Engineer: The target is a cupin from Pandoraea: MTASSTPSLITFAPAQAGEAIFDHPAEARRVSGNPQRVTRPFYTDALGEFDCGEWTCEPGAWCIAFGPHRQEYFSIIEGRIRISDLEGNASEFGPGDACVIPAGFEGVFEVVEPVRKHFVMFERKAT

The starting nanobody, numbered sequentially, is: QVQLQESGGGLVQPGGSLRLSCAASGTTYIYFVGGWYRQAPGKERELVASIILPDSTKYAESVEGRFTISRDNVKNTLYLQMNSLKPEDTAMYYCRDFLSDSWGQGTQVTVSS

Backbone model:
């Protein structure tokens, strides 16, 4: 009897993390500081549309602009962030809080206290 | 503490132009992201124009095509160029810094015949 061909669960256990990716906000988008960001990927589907993992960042601020097909869900594990839109409306997120950044969103992403979040990024790749 | 200083308001005739300035001090920002708001007597304060990086802007529908927001990154200053001014544009104009949520004290714009 052959083993099932269905995929196994991907847990957010450290042993299942992909290689950490270190970066900084692009200089043209950087509002304050030059914070180091660290992404620990846990899963990306075959088409690269569904991408999730753990993310940490030092204090700083930069502008974000999501295209028409890119969305993000996240939940905050540690720290504090603030996200504002083009009207200056701001929301703050701390441990236990979650948010969706919808497609087309433009605004400012600020890390107020060193943050760790779990995220899911979805970006439809056109046909 | 971030401090904002508006200037450039005044009295103009309909069809005239003004340029508002908002200088920020007390900040470590690389670039100024924020906007201009206005409040006419008896009305709520409303967004007029905003700008973030790299050059994403938003305008109130009533001013689009007539007003232009811009910034000078060296001077840490926001500008609002107001052309084709109408009596309806009469208001106190306020600058806002989005990161610190700071406001200026305002500069009066009066458009009258």
């Amino acid at each position: 009897m052959t083993a099932s061909s269905t995929p196994s669960l991907i847990t957010f256990a450290p042993a299942q993390a992909g290689e950490a990716i270190f970066d900084h906000p692009a200089e043209a988008r950087r509002v304050s500081g030059n914070p180091q960001r660290v992404t620990r990927p846990f899963y990306t589907d075959a088409l690269g549309e569904f991408d999730c993992g753990e993310w940490t960042c030092e204090p700083g601020a930069w502008c974000i602009a999501f295209g028409p097909h890119r969305q993000e869900y996240f939940s905050i594990i540690e720290g504090r962030i603030r996200i504002s839109d083009l009207e200056g409306n701001a929301s703050e997120f701390g441990p236990g809080d979650a948010c969706v950044i919808p497609a087309g969103f433009e605004g400012v992403f600020e890390v107020v206290e060193p943050v760790r979040k779990h995220f899911v990024m979805f970006e439809r790749k056109a046909t | 503490q971030v401090q904002l200083q508006e200037s450039g308001g005044g009295l103009v005739q309909p069809g005239g132009s003004l340029r508002l300035s908002c200088a920020a001090s007390g900040t470590t920002y690389i670039y100024f992201v924020g906007g201009w708001y206005r409040q006419a007597p008896g009305k709520e304060r409303e967004l007029v124009a905003s700008i973030i990086l790299p050059d994403s802007t938003k305008y109130a529908e009533s001013v689009e095509g007539r007003f232009t927001i811009s910034r000078d990154n060296v001077k840490n200053t926001l500008y609002l160029q107001m052309n084709s001014l109408k009596p309806e544009d009469t208001a106190m104009y306020y600058c806002r810094d989005f990161l610190s949520d700071s406001w200026g004290q305002g500069t009066q714009v009066t458009v009258s015949s």

Analyst: All structures and binding changes here are computed predictions, not measurements.

Engineer: The first variant takes binder Ile30 to Val, Ile52 to His and Leu53 to Val. Ile30 touches target Arg30 and Val31, Ile52 target Cys63, Leu86 and Glu106 through Val108, and Leu53 target Arg29 and Cys63. Is it predicted to bind worse?

Analyst: Yes, far worse. No reliable complex emerges, and no single replacement can be blamed.

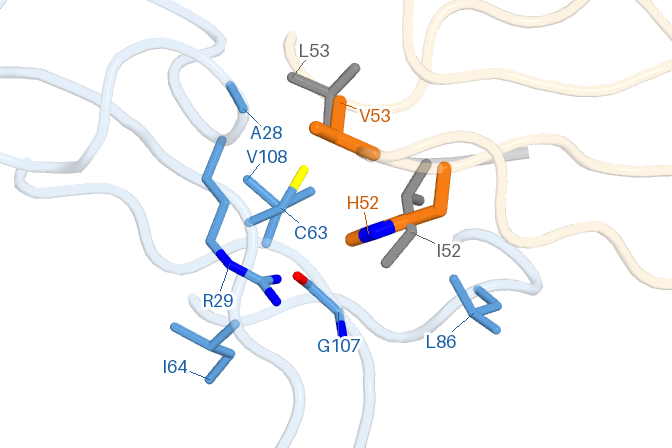
Ile52 to His and Leu53 to Val near target Arg29, Cys63 and Leu86, with old side chains gray, new ones orange and target residues blue. Only one of the repeated predictions is pictured each time, with dashes for its possible hydrogen bonds; the text follows the consensus of the predictions, so the two can differ.

Engineer: Can Ile52 to Leu alone, in that same CDR2 spot, be regarded as beneficial?

Analyst: Yes, predicted binding improves greatly, making this the running best. Leucine keeps those contacts except target Val108, while binder Leu53 and Pro54 gain contacts with target Arg29. Moving the side chain's branch outward may help the loop settle.

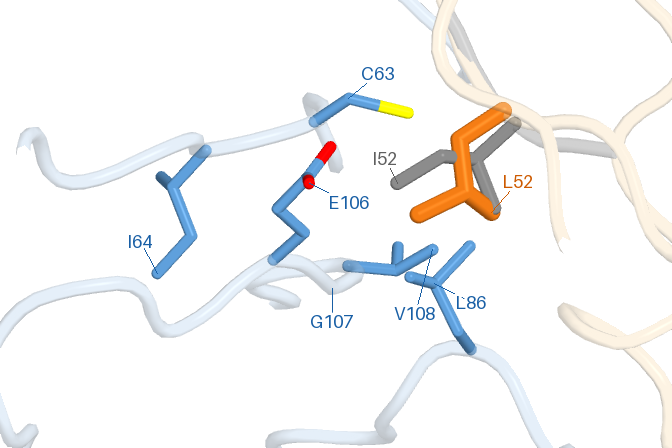
Ile52 to Leu beside target Cys63, Leu86 and Glu106.

Engineer: Next come Thr28 to Ser, Ile30 to Tyr and Arg96 to Leu. Thr28 grazes target Ser32, Ile30 meets target Arg30 and Val31, and Arg96 hydrogen-bonds to target Gly88's backbone. Should we expect a gain?

Analyst: No, it loses predicted binding. Tyr30 reaches target Gly33, but Leu96 cannot make the hydrogen bond, one possible cause.

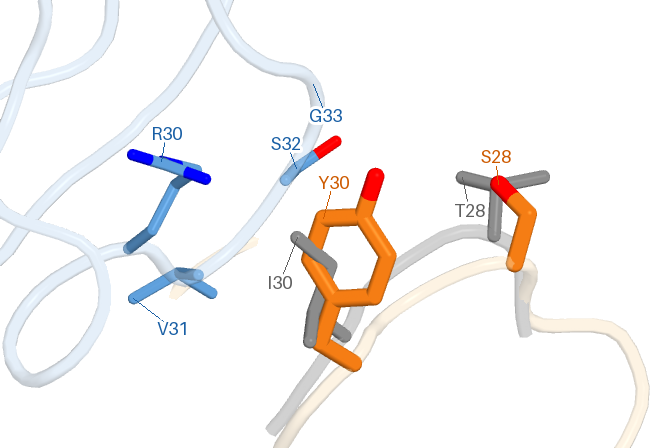
Ile30 to Tyr and Thr28 to Ser near target Arg30 through Gly33.

Engineer: CDR3's Leu99 rests against target Val31 and Glu110. Is Leu99 to Ala expected to bind worse?

Analyst: Yes, far worse. Alanine only brushes those residues, probably too short to fill the space between them.

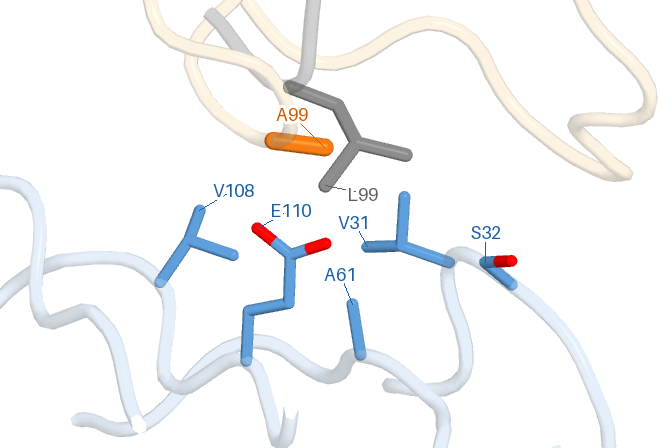
Leu99 to Ala near target Val31 and Glu110.

Engineer: Is combining Thr28 to Ser, Ile30 to Ser and Leu53 to Pro beneficial? Thr28 and Ile30 sit as before, and Leu53 contacts target Arg29, Val31 and Cys63.

Analyst: No, it is predicted to be detrimental. Ser30 keeps only a backbone bond to target Val31, and Pro53 touches only target Cys63. Reduced nonpolar contact may be responsible.

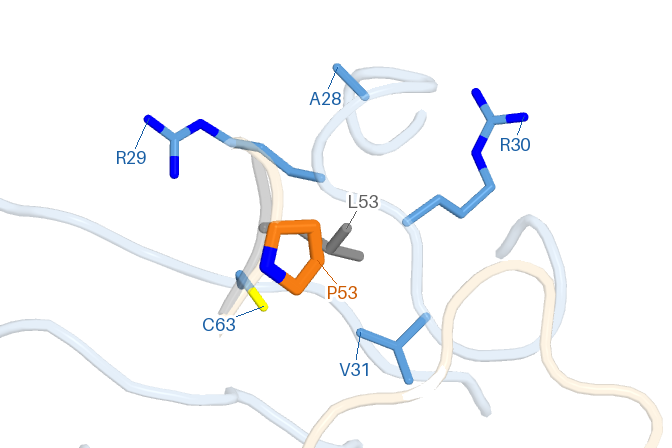
Leu53 to Pro near target Arg29, Val31 and Cys63.

Engineer: CDR1's Tyr31 skims target Glu27, Arg30 and Val31. Should Tyr31 to Asn be considered a gain-of-binding variant?

Analyst: Yes, it gains predicted binding and becomes the running best. Asparagine hydrogen-bonds to target Arg30's backbone, which seems to suit a compact polar group better than a loosely placed ring.

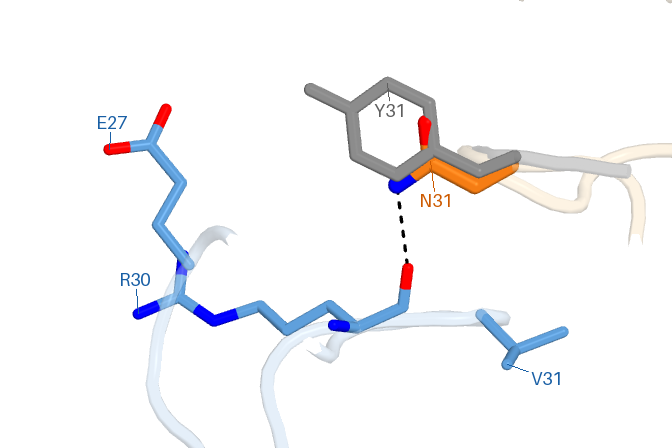
Tyr31 to Asn beside target Glu27, Arg30 and Val31.

Engineer: Now Asn31 to Trp, Ser56 to Tyr and Leu99 to Trp. Asn31 makes that bond, Ser56 hydrogen-bonds to target Glu106, and Leu99 contacts target Val31, Ala61, Arg82 and Glu110. Is predicted binding worse?

Analyst: Yes, much worse, with no trustworthy arrangement of the complex. The bulky rings may crowd the interface.

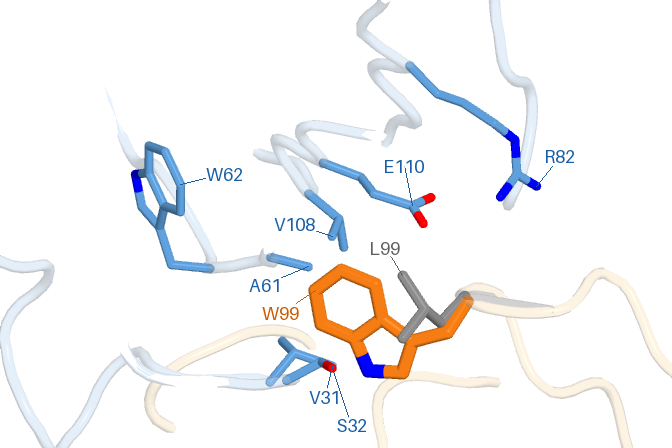
Leu99 to Trp, overlaid on the earlier design's pose, near target Val31, Ala61 and Glu110.

Engineer: Can Tyr29 to Asp, Ile30 to Tyr and Arg96 to Lys be regarded as beneficial? Tyr29 grazes target Val31 and Ser32, Ile30 meets target Arg30, Val31 and Gly33, and Arg96 bonds to target Gly88.

Analyst: Yes, the prediction improves, and all three enter the running best. Asp29 stays peripheral, Tyr30 lies against target Val31 and Ser32, and Lys96 keeps the hydrogen bond. Tyr30 also appeared in a losing combination, so the credit cannot be assigned.

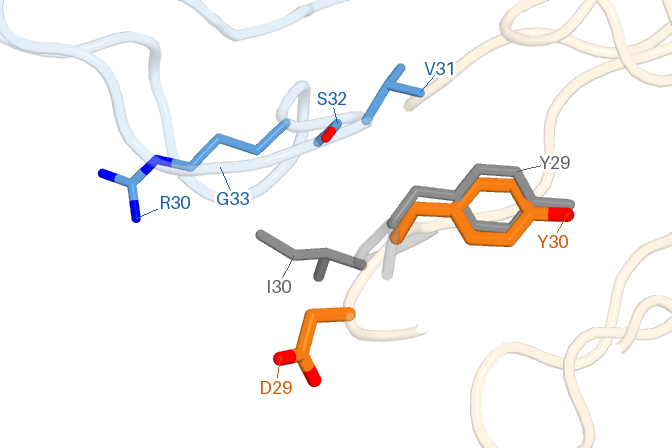
Ile30 to Tyr and Tyr29 to Asp near target Val31 and Ser32.

Engineer: Take Leu52 to Ile, Ser56 to Ala and Phe98 to Met. Leu52 sits by target Cys63 and Leu86, Ser56 bonds to target Glu106, and Phe98 contacts target Arg82, Leu86 and Gly88. Is that a gain?

Analyst: No, the predicted loss is large. Ile52 keeps the same neighbors, but Ala56 lacks the bonding hydroxyl and Met98 makes only glancing contact. Each could contribute.

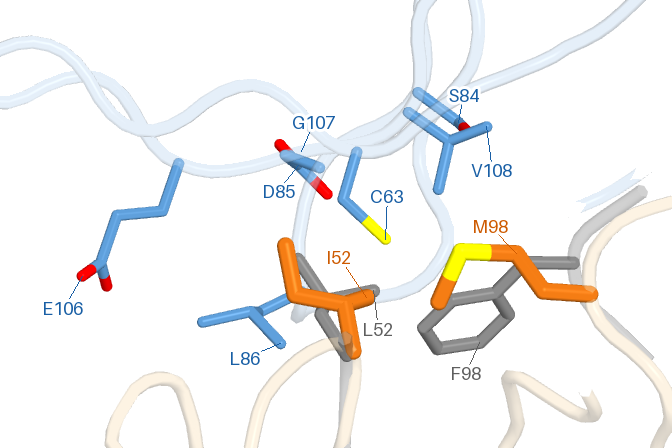
Leu52 to Ile and Phe98 to Met near target Cys63, Ser84 and Leu86.

Engineer: What about Tyr30 to Lys, Asn31 to Tyr and Leu53 to Ser? These positions contact target Arg29 through Ser32, and Leu53 also target Cys63. Is the variant expected to bind worse?

Analyst: Yes, worse, although Lys30 forms a salt bridge with target Glu27 and Ser53 bonds to target Ala28's backbone. These apparently cannot offset losing Asn31's hydrogen bonds and much of Leu53's packing.

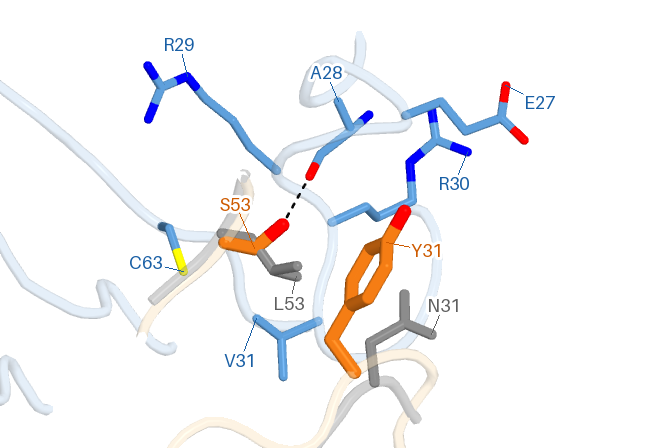
Leu53 to Ser and Asn31 to Tyr near target Ala28, Arg30 and Cys63.

Engineer: CDR2's Pro54 leans on target Arg29. Is Pro54 to Ile beneficial?

Analyst: No, it is predicted to be strongly detrimental. Isoleucine still touches target Arg29, so contacts don't explain it. Proline's rigidity may shape the loop.

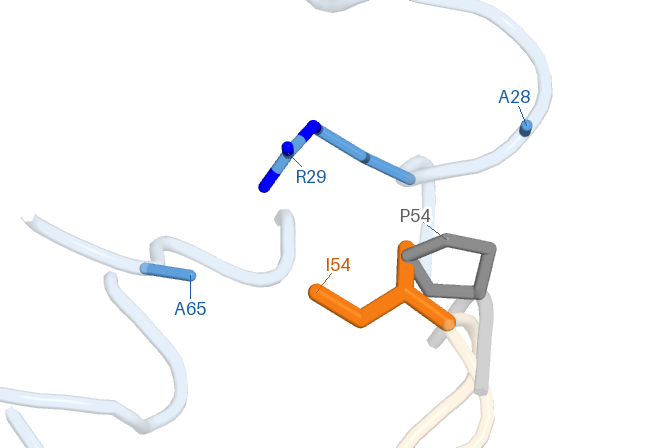
Pro54 to Ile near target Ala28 and Arg29.

Engineer: Should Leu53 to Ala count as a gain, at the spot against target Arg29, Val31 and Cys63?

Analyst: No, predicted binding falls sharply. Alanine hardly reaches the target, and binder Pro54 loses target Arg29. A new salt bridge from binder Asp55 to that arginine seemingly cannot replace the packing.

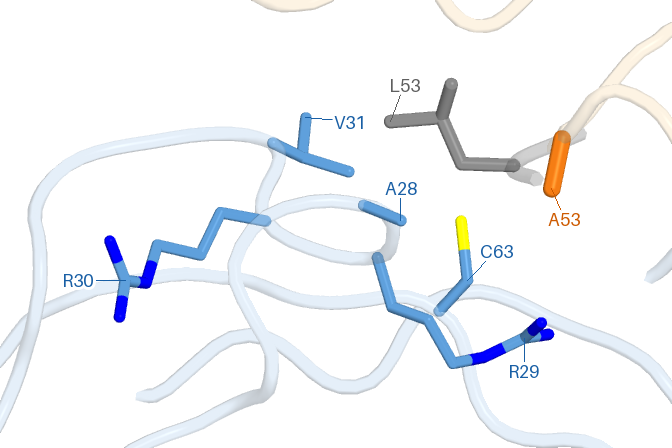
Leu53 to Ala near target Arg29, Val31 and Cys63.

Engineer: CDR2's Ser50 hydrogen-bonds to target Leu86's backbone. Is Ser50 to Leu expected to bind worse?

Analyst: Yes, far worse. Leucine touches target Leu86 but cannot make the bond, and binder Leu47 and Leu52 lose contacts, suggesting that the extra bulk displaces them.

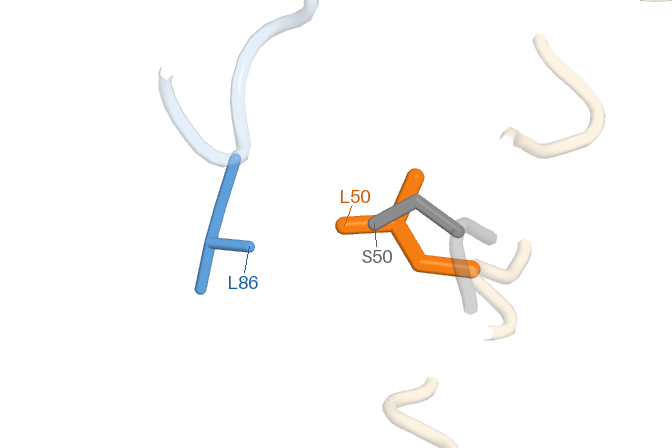
Ser50 to Leu beside target Leu86.

Engineer: Are Leu53 to Ile, Lys58 to Arg and Phe98 to Asp beneficial together? Leu53 sits as before, Lys58 forms a salt bridge with target Glu87, and Phe98 covers target Leu86 and Gly88.

Analyst: No, they are predicted to be highly detrimental, yielding no dependable complex. Putting a charge against nonpolar surface at binder position 98 is one untested explanation.

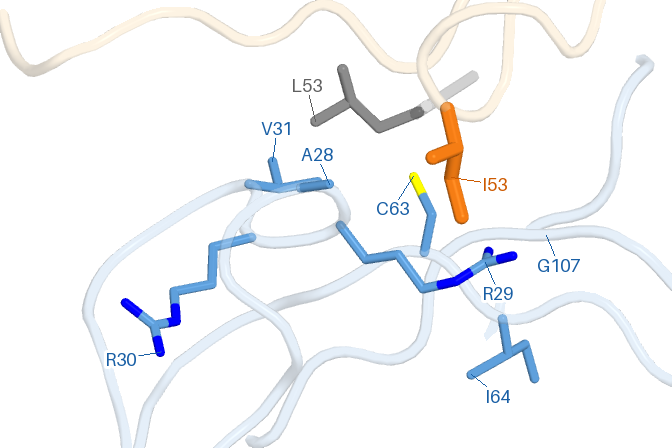
Leu53 to Ile, overlaid on the earlier design's pose, near target Arg29, Val31 and Cys63.

Engineer: Is Leu53 to Gly, removing the side chain that meets target Arg29, Val31 and Cys63, a gain-of-binding variant?

Analyst: No, it loses predicted binding. Glycine only grazes target Cys63, and binder Leu52 and Pro54 shed contacts. Lost packing probably matters, though contacts don't explain why the drop is milder than alanine's.

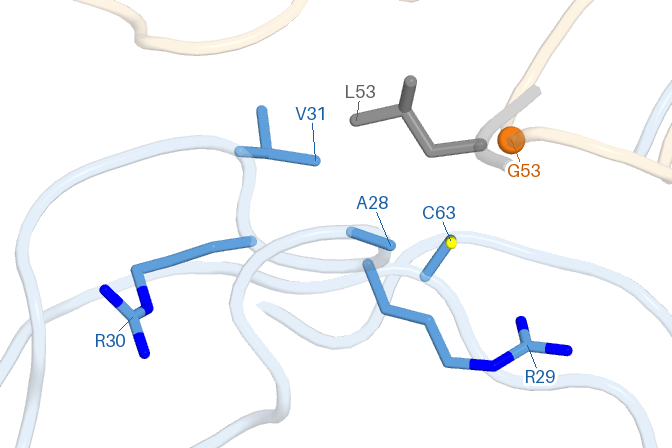
Leu53 to Gly near target Arg29, Val31 and Cys63.

Engineer: Is Leu53 to Glu, facing those same residues, expected to bind worse?

Analyst: Yes, far worse. Glutamate touches target Arg29 without a salt bridge and loses target Val31, while binder Ser50 loses its hydrogen bond. The patch seems to prefer a nonpolar partner.

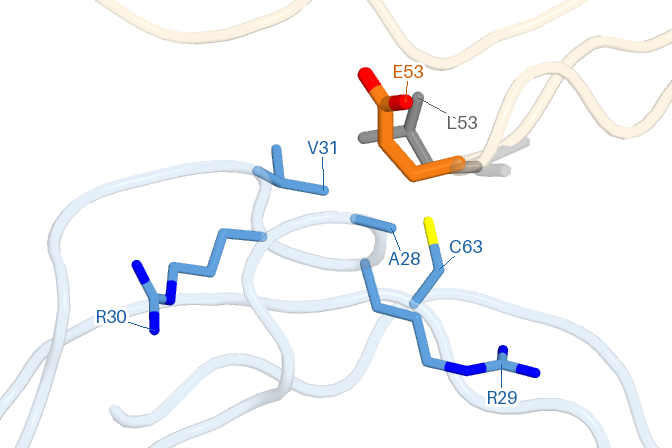
Leu53 to Glu near target Arg29, Val31 and Cys63.

Engineer: Can Asp29 to Asn, Leu53 to Asp and Asp101 to Tyr be regarded as beneficial? Asp29 skims target Val31 through Gly33, Leu53 fills its usual patch, and Asp101 forms a salt bridge with target Arg82.

Analyst: No, predicted binding is far weaker. Asn29 touches target Val31, Asp53 pairs with target Arg29, and Tyr101 bonds to target Ser84. Losing leucine's packing and the bridge to target Arg82 may outweigh these.

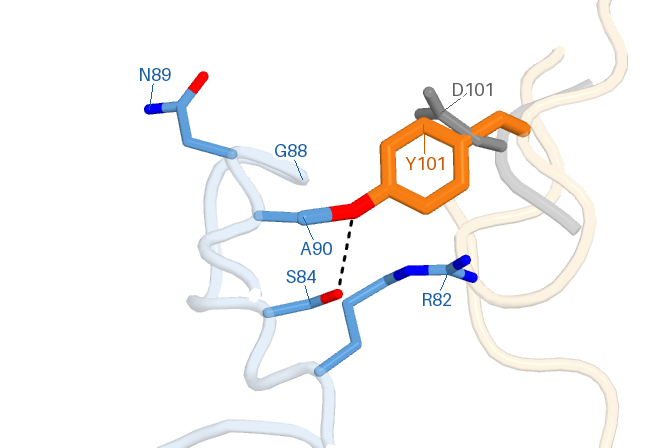
Asp101 to Tyr near target Arg82, Ser84 and Ala90.

Engineer: Which design is best overall?

Analyst: The one carrying Tyr29 to Asp, Ile30 to Tyr, Tyr31 to Asn, Ile52 to Leu and Arg96 to Lys. It has a confidently modelled interface and far better predicted binding than the start: QVQLQESGGGLVQPGGSLRLSCAASGTTDYNFVGGWYRQAPGKERELVASILLPDSTKYAESVEGRFTISRDNVKNTLYLQMNSLKPEDTAMYYCKDFLSDSWGQGTQVTVSS

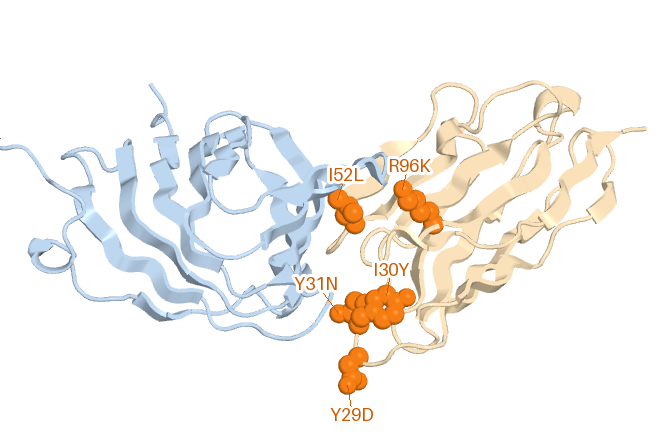
The whole final complex, target pale blue and binder pale orange, with side chains differing from the start as orange spheres.

Engineer: What does this target want from a binder?

Analyst: The predictions favor leucines at binder positions 52, 53 and 99, covering target Cys63, Leu86, Val31 and Glu110, with Pro54 against target Arg29. They also favor compact hydrogen-bonding side chains, binder Asn31 and Ser50, facing the backbone of target Arg30 and Leu86.

With less direct evidence, they support keeping binder Phe98 on target Leu86, Ser56 on target Glu106, a hydrogen-bond donor at 96 for target Gly88, and the salt bridges from binder Lys58 to target Glu87 and binder Asp101 to target Arg82.

They disfavor shrinking binder Leu53 or Leu99, putting an acid at 53, swapping Pro54 for isoleucine, or placing nonpolar bulk at 50. New polar contacts do not appear to make up for disrupted leucine packing.